Designing a minibinder against a DUF6602 protein

Our target is a DUF6602 domain-containing protein from Gammaproteobacteria.

Target sequence: MSNQIFQSLVKSKIDNLKSAYETSKDIFWDKEKKQLIHPGEYGEFREKAVSELLNFFIPQNLKISEGFIISSDGGVSTQCDIIIYDPNSCPKIADSAHQKFFPIECVVAIGEIKSEIKTKSDLTKILTKLAEIKKLKELVPEATPYRSYKDEPFIPLHKPFDQIYSFVLSKSLPKSLESDSFINLDIEQRHMHNILVGIDSGHHCYTYGKMTNYYYPETSGEQHEQVWRTLKEKELPTNFGIFLTSLFYHCQIATLLELDIVRYCTNEFTNEP

Starting binder: MTEEEIAKMIVDFHKENGDLIFSFHLALRLTKQPGVSKEKVIKEARKMADSEEIESLVDYLEKYL

Predicted complex (target, then binder):
């Protein structure tokens, strides 16, 4: 059972994204030199197409931006291509160069948008970056949820809904993932990605038990087995259908933390003798 | 709908789709209905468990629903 208007609109956004990858290569490609003319503008064009797809699909109470994630202990992430955050709890923080900063307490999901990831080694660098950002949420002092599933306390070591959802979307992923889905990372399993999307190939996620699809790397200390799923062309491509749906569900249920603005400001507000 | 009918819908959906997160969110939606006992739905779903996959679903629902 499905809605044809909804499917056509989503498929149109997916097709626009695919076209952005192909059309921008034609626009920014010097055929005689066999190289990109403006690689930075090529990347921004793709990121805009992804943002348009996600803005169409995610709950309207959340917003999408690029920028940096910060924490009250002085942590600062590297630049993130996609940050999905709650604008109602997030101050508008921008520097004089218009770089944007987002407190970790407000963040629901993060993503990286790539054209090509050739090797598992290049992939692990990206995934390690995302894991370091997800770790920031666990370091929030006296973390107090203002939104959580069943009003339960914040226990990110056990509860996957307390974790930030992370993803990678790329035209191509390492081909070896299709025959050997295991990605060996020197990080806590719970900080691994939720999904990897290869635009023309499929997606990487997890299993719960032997064959049941699952989108969290770890639940209550149980580490889930990694899996590759080859793209199937149905009413929607399975890689995008799975990605958009699992992200939507996370956006609806994810734990959000109270922002302790005093801790961000400084210790200079303390009146120590 | 009775808790047995709700449990059957969740179990049948999971057998067809094999996706734990989608099955969990279906269970969330159906058990929000007035007068529905989550505990009774889970108990009925346990009676229908005929594979390791469905046992895992019911274990997950028991823990997180």
């Amino acid at each position: 059972m499905s809605n044809q208007i909804f499917q056509s609109l989503v498929k149109s956004k997916i097709d626009n994204l695919k076209s952005a990858y192909e059309t921008s290569k034609d626009i920014f490609w010097d055929k005689e030199k066999k190289q990109l003319i403006h690689p930075g503008e090529y990347g921004e064009f793709r990121e805009k197409a992804v943002s348009e797809l996600l803005n169409f699909f995610i709950p309207q109470n959340l917003k999408i931006s690029e920028g940096f994630i910060i924490s009250s202990d002085g942590g600062v992430s590297t630049q993130c291509d996609i940050i999905i955050y709650d604008p109602n709890s997030c101050p508008k923080i921008a520097d004089s160069a218009h770089q944007k900063f987002f407190p970790i307490e407000c963040v629901v999901a993060i993503g990286e948008i790539k054209s090509e990831i050739k090797t598992k080694s290049d992939l692990t660098k990206i995934l390690t970056k995302l894991a370091e950002i997800k770790k920031l949420k666990e370091l929030v002092p006296e973390a107090t949820p203002y939104r959580s599933y069943k009003d339960e306390p914040f226990i990110p070591l056990h509860k996957p809904f307390d974790q930030i959802y992370s993803f990678v979307l790329s035209k191509s992923l390492p081909k070896s993932l299709e025959s050997d889905s295991f990605i060996n990372l020197d990080i806590e399993q719970r900080h691994m990605h939720n999904i990897l999307v290869g635009i023309d190939s499929g997606h990487h996620c997890y299993t719960y038990g032997k064959m049941t699809n699952y989108y969290y790397p770890e639940t209550s200390g149980e580490q889930h087995e990694q899996v590759w799923r080859t793209l199937k062309e149905k009413e929607l491509p399975t890689n995008f259908g799975i990605f958009l749906t699992s992200l939507f569900y996370h956006c609806q249920i994810a734990t959000l933390l109270e922002l302790d603005i005093v801790r961000y400001c400084t210790n200079e507000f303390t009146n120590e003798p | 709908m009775t808790e047995e009918e709700i449990a059957k819908m969740i179990v049948d959906f999971h057998k067809e789709n094999g996706d734990l997160i989608f099955s969990f969110h279906l269970a969330l939606r159906l058990t929000k209905q007035p007068g529905v006992s989550k505990e009774k739905v889970i108990k009925e779903a346990r009676k229908m468990a005929d594979s390791e996959e469905i046992e895992s679903l019911v274990d997950y629902l028991e823990k997180y629903l």

All structures and binding effects here are computed, not measured.

The first design puts asparagine in place of His14, lysine in place of Tyr60 and glutamine in place of Leu65. On the target, the histidine touches Thr212, the tyrosine meets Tyr208 and Tyr214, and the leucine's backbone hydrogen-bonds to Tyr149. Prediction places this design far below the starting binder, which remains our template, the best design so far. No reliable pose emerges. Losing an aromatic contact may matter, but we cannot separate the mutations.

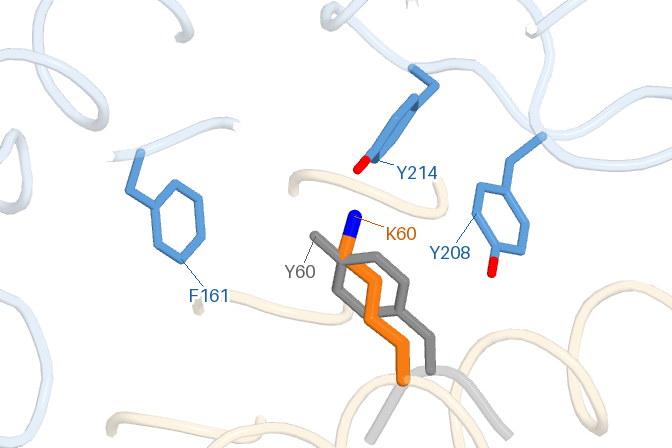
Lysine in place of Tyr60, overlaid near target Tyr208 and Tyr214, with the old side chain gray, the new orange and target residues blue. Here and below, any dashes link polar atoms that lie close in one sampled model; only those that persist from model to model count as bonds in the text.

Next comes isoleucine in place of Leu20, a second-helix residue that rests against target Tyr208 and Tyr214 and pairs its backbone with target Asn213. The mutation seems to hurt predicted binding. The tyrosine contacts survive but the backbone hydrogen bond goes, perhaps because isoleucine branches closer to the main chain.

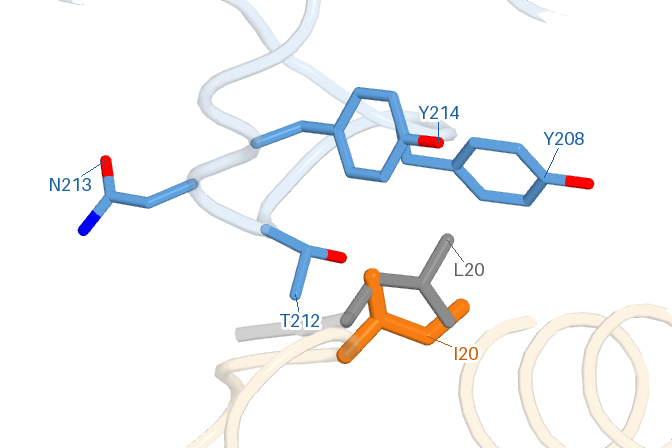
Isoleucine in place of Leu20, near target Tyr208, Asn213 and Tyr214.

Now take glutamate in place of Asp19, a loop residue that touches target Asn213 and hydrogen-bonds to target Tyr215. We expect this design to bind far less avidly, and its placement is uncertain. The charge is unchanged, so the extra length is the likely problem.

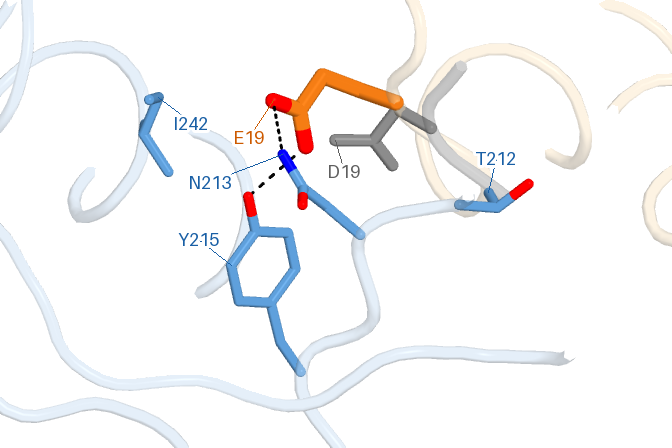
Glutamate in place of Asp19, near target Asn213 and Tyr215.

Back beside target Tyr208 and Tyr214, we have glutamate in place of Leu20. The model says this greatly weakens the interface, and it finds no convincing pose. Burying a charge against those rings is probably costly.

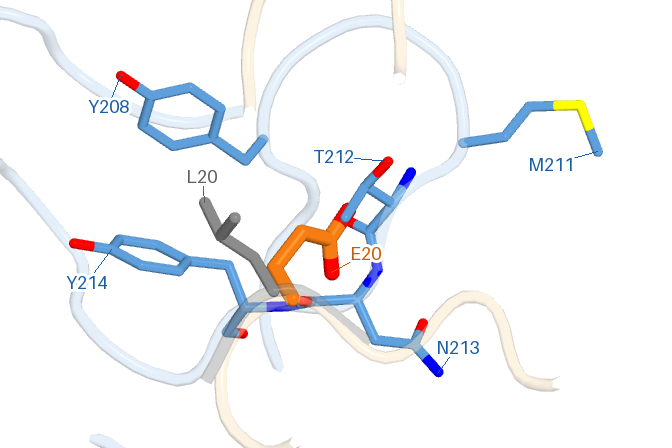
Glutamate in place of Leu20, overlaid near target Tyr208 and Tyr214.

The next design has aspartate in place of Phe22 and phenylalanine in place of His25. The original phenylalanine sits among target Tyr215, Ile242, Thr245 and Tyr249, and the histidine against target Tyr249 and Ile253. Predicted engagement fades. The new Phe25 keeps both partners, but Asp22 reaches only Tyr249, and backbone bonds to target Asn213 disappear. Vacating a largely hydrophobic patch is the likelier cause.

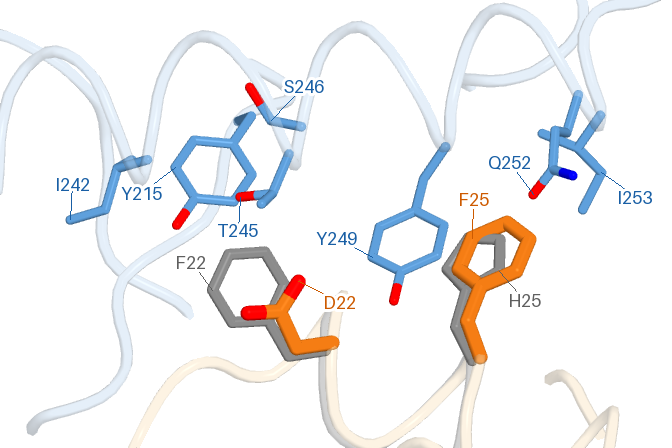
Aspartate in place of Phe22 and phenylalanine in place of His25, near target Ile242, Tyr249 and Ile253.

Consider aspartate in place of Gly18, a loop residue whose backbone bonds to that of target Asn213. Computation places it above the template. Asp18 keeps that bond while touching and hydrogen-bonding to target Thr212, which plausibly outweighs the binder's His14 and Glu53 losing their hold on that threonine. This becomes the template.

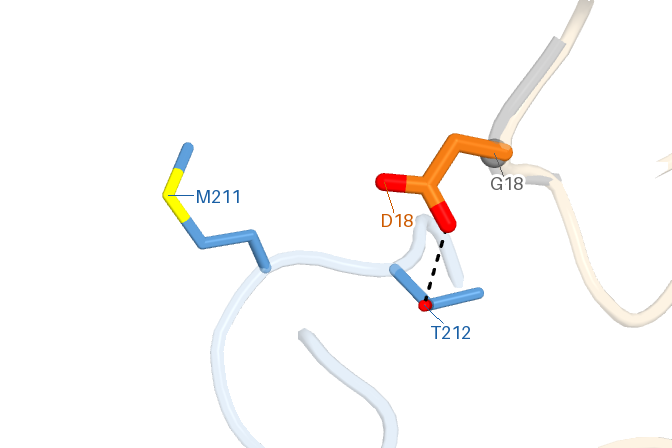
Aspartate in place of Gly18, near target Met211 and Thr212.

Along the second helix, we try tryptophan in place of Phe24, which lies against target Tyr149 and Phe161. The mutation seems to hurt predicted binding badly. The larger ring keeps both partners and adds target Ile253, while binder Lys38 comes near target Lys150. Repulsion may contribute, but the contacts don't fully explain the drop.

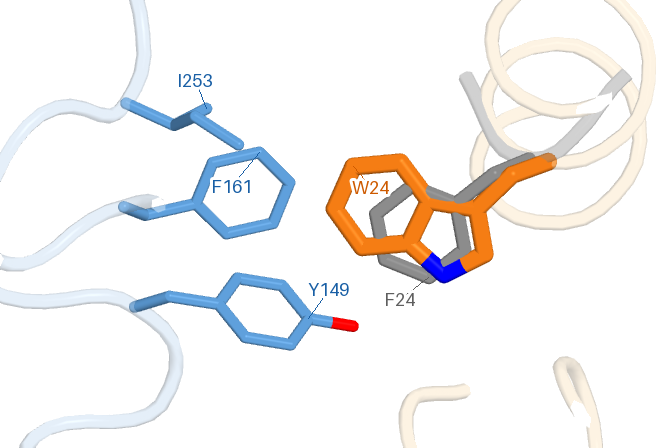
Tryptophan in place of Phe24, near target Tyr149, Phe161 and Ile253.

Then we have aspartate in place of Ile21 and phenylalanine in place of Tyr60. The isoleucine touches target Tyr214, Tyr215 and Tyr216; the tyrosine, in the fourth helix, touches target Tyr208 and hydrogen-bonds to Tyr214. By prediction, this design may well bind more avidly, and both mutations join the template. Asp21 lets go of target Tyr216, Phe60 keeps both ring contacts without the hydrogen bond, and binder Phe22 gains target Tyr215 and Ser246. The binder may seat better, though neither mutation can claim the credit alone.

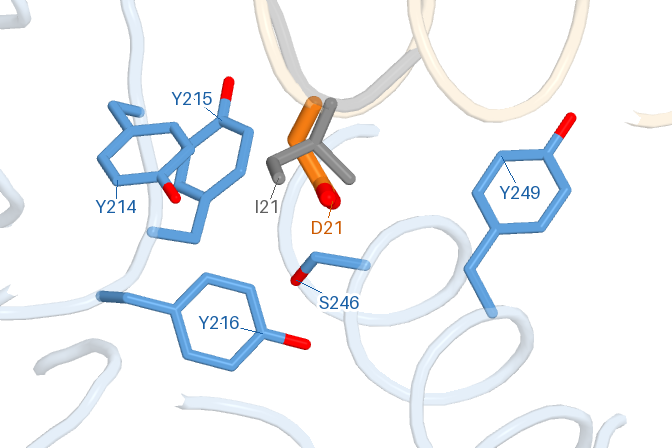
Aspartate in place of Ile21, near target Tyr214, Tyr215 and Tyr216.

Now tryptophan in place of Phe24 comes with aspartate in place of Leu28. Both old residues touch target Tyr149, and the phenylalanine also meets target Phe161. The model says the pair weakens the interface. Asp28 gains a hydrogen bond to Tyr149, but binder Asp18 loses its backbone pairing with target Asn213. Tryptophan again reaches target Ile253, and its bulk may shift the binder.

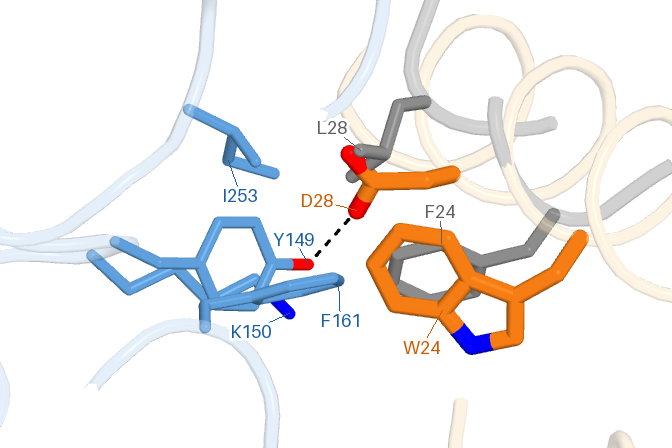
Tryptophan in place of Phe24 and aspartate in place of Leu28, near target Tyr149 and Phe161.

In the first helix, we put isoleucine in place of Val11, which has no lasting target contact, and glycine in place of His14, which grazes target Thr212. Predicted engagement remains about steady, and the template stays. Gly14 brushes target Met211, binder Leu20 now rests on it too, and binder Asp18 adds hydrogen bonds, apparently for little net benefit.

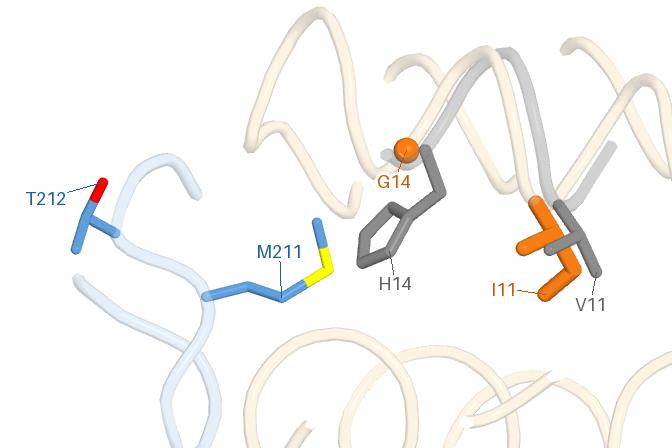
Isoleucine in place of Val11 and glycine in place of His14, with target Met211 and Thr212.

Isoleucine in place of Val11 returns with alanine in place of Phe22, whose ring nestles among target Tyr215, Ile242, Thr245, Ser246 and Tyr249. Prediction places this far below the template. Ile11 still makes no lasting contact, and Ala22 only skims Tyr249. Since the previous design tolerates Ile11, the missing ring is the probable cause.

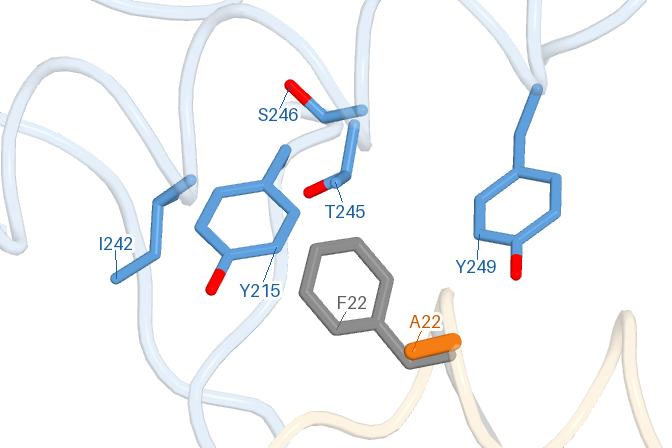
Alanine in place of Phe22, near target Tyr215, Ile242 and Tyr249.

Another design pairs alanine in place of Phe22, at that same patch, with aspartate in place of Leu28, beside target Tyr149. The combination seems to hurt predicted binding severely. No dependable pose is found, again consistent with the ring serving as an anchor.

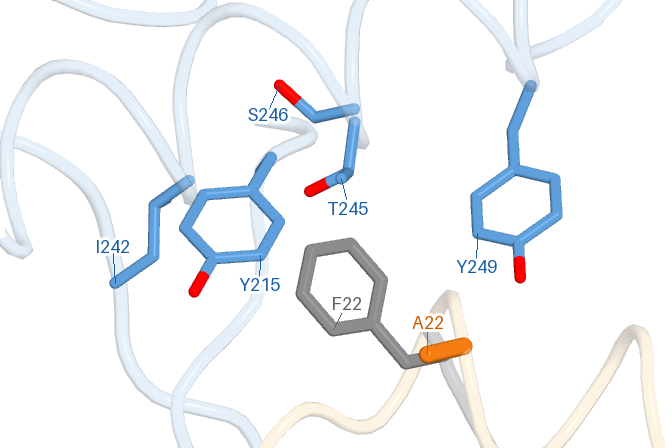
Alanine in place of Phe22, with target Thr245, Ser246 and Tyr249.

Next we have glutamate in place of Asp19, phenylalanine in place of Leu20 and glutamine in place of Glu52. On the target, the first site meets Asn213 and Tyr215, the second Tyr208 and Tyr214, and the third just reaches Lys210. We expect far less avid binding. Yet Glu19 and Phe20 keep their partners and add contacts, while Gln52 loses only a marginal one. The contacts don't explain this, though Glu19 also fares poorly alone.

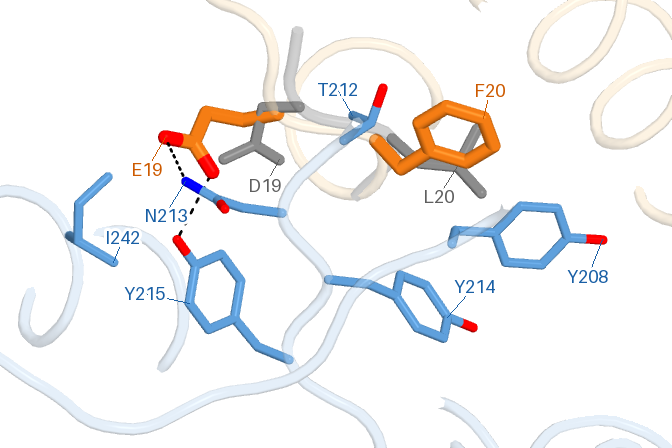
Glutamate in place of Asp19 and phenylalanine in place of Leu20, near target Tyr208, Asn213 and Tyr215.

Now take glutamine in place of Asn17, which has no regular target partner, and glutamate in place of Phe60, which leans on target Tyr208 and Tyr214. The model says these sharply weaken the interface, leaving the pose unresolved. As with lysine earlier, a charged side chain probably cannot stand in for the ring.

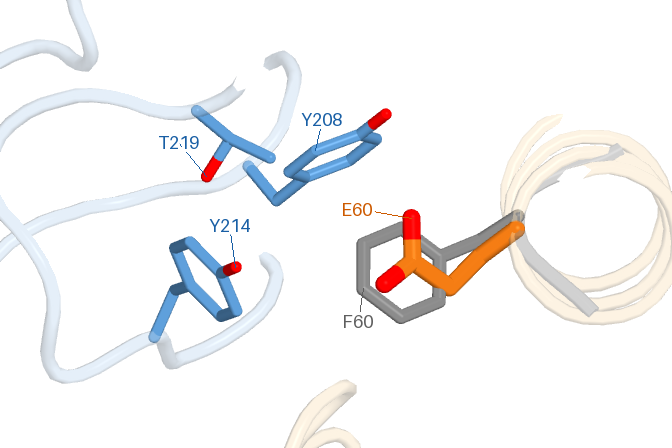
Glutamate in place of Phe60, overlaid near target Tyr208 and Tyr214.

We then combine glycine in place of His14, tryptophan in place of Phe24 and aspartate in place of Leu28. On the target, the histidine grazes Thr212, the phenylalanine meets Tyr149 and Phe161, and the leucine touches Tyr149. Predicted engagement intensifies, and all three enter the template. Trp24 keeps both partners without reaching target Ile253, and Asp28 hydrogen-bonds to Tyr149. Binder Asp18 trades target Thr212 for a salt bridge with target Arg229, and binder Leu20 gains target Met211. The same design without Gly14 loses ground, so glycine makes the difference here, perhaps by giving the binder room to settle.

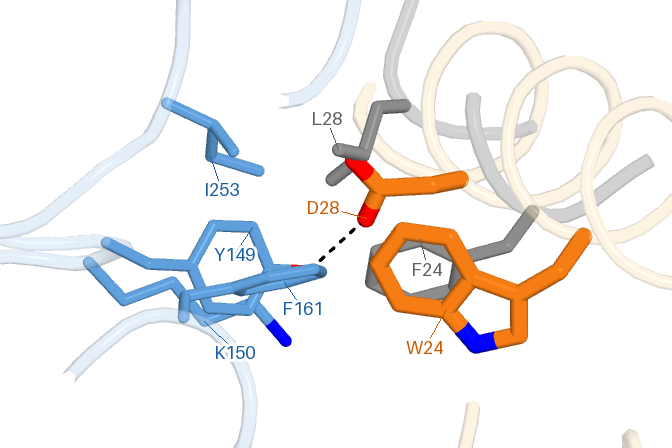
Tryptophan in place of Phe24 and aspartate in place of Leu28, with target Tyr149, Phe161 and Ile253.

Next come leucine in place of Asp21, tryptophan in place of Ser23 and valine in place of Phe60. On the target, the aspartate pairs backbones with Asn213 and touches Tyr214 and Tyr215, the serine brushes Met211, and the phenylalanine meets Tyr208 and Tyr214. Computation places this far below the template, with no trustworthy pose. Crowding from tryptophan or the loss of the Phe60 ring could be responsible.

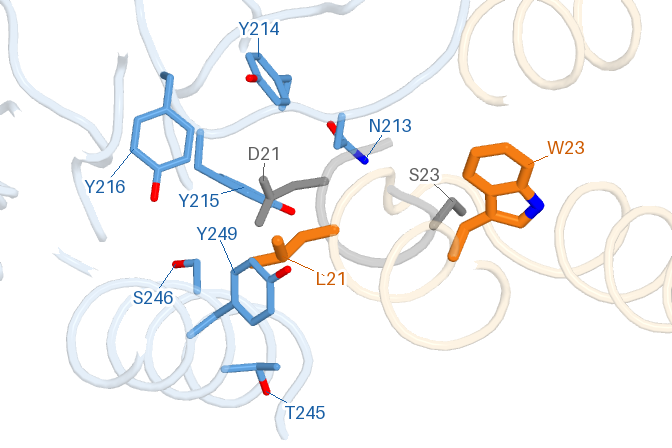
Leucine in place of Asp21 and tryptophan in place of Ser23, near target Asn213, Tyr214 and Tyr215.

The best design therefore carries Gly14, Asp18, Asp21, Trp24, Asp28 and Phe60. Its interface is confidently modelled, and it is predicted to bind far better than the starting binder.

Final binder: MTEEEIAKMIVDFGKENDDLDFSWHLADRLTKQPGVSKEKVIKEARKMADSEEIESLVDFLEKYL

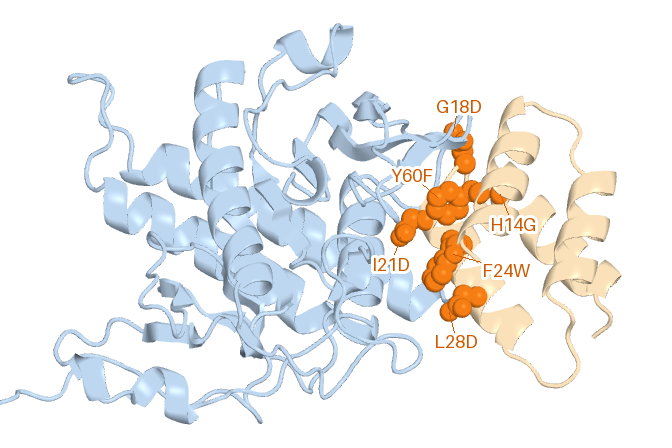
The final complex, with the target pale blue, the binder pale orange and mutated side chains as orange spheres.

So what does this target want? The predictions favor a binder whose loop and second helix hydrogen-bond along the target strand around Asn213, with aspartates at binder positions 18 and 19 and another accommodated at 21. Around that, they favor hydrophobic anchors: leucine at 20 and an aromatic ring at 60 against target Tyr208 and Tyr214, and phenylalanine at 22 between target Tyr215 and the helix bearing Tyr249. At target Tyr149, they favor the binder's Trp24 and Asp28 only in company with Gly14. They argue against lengthening Asp19, reshaping Leu20, removing the ring at 22, or putting a charge at 20, 22 or 60.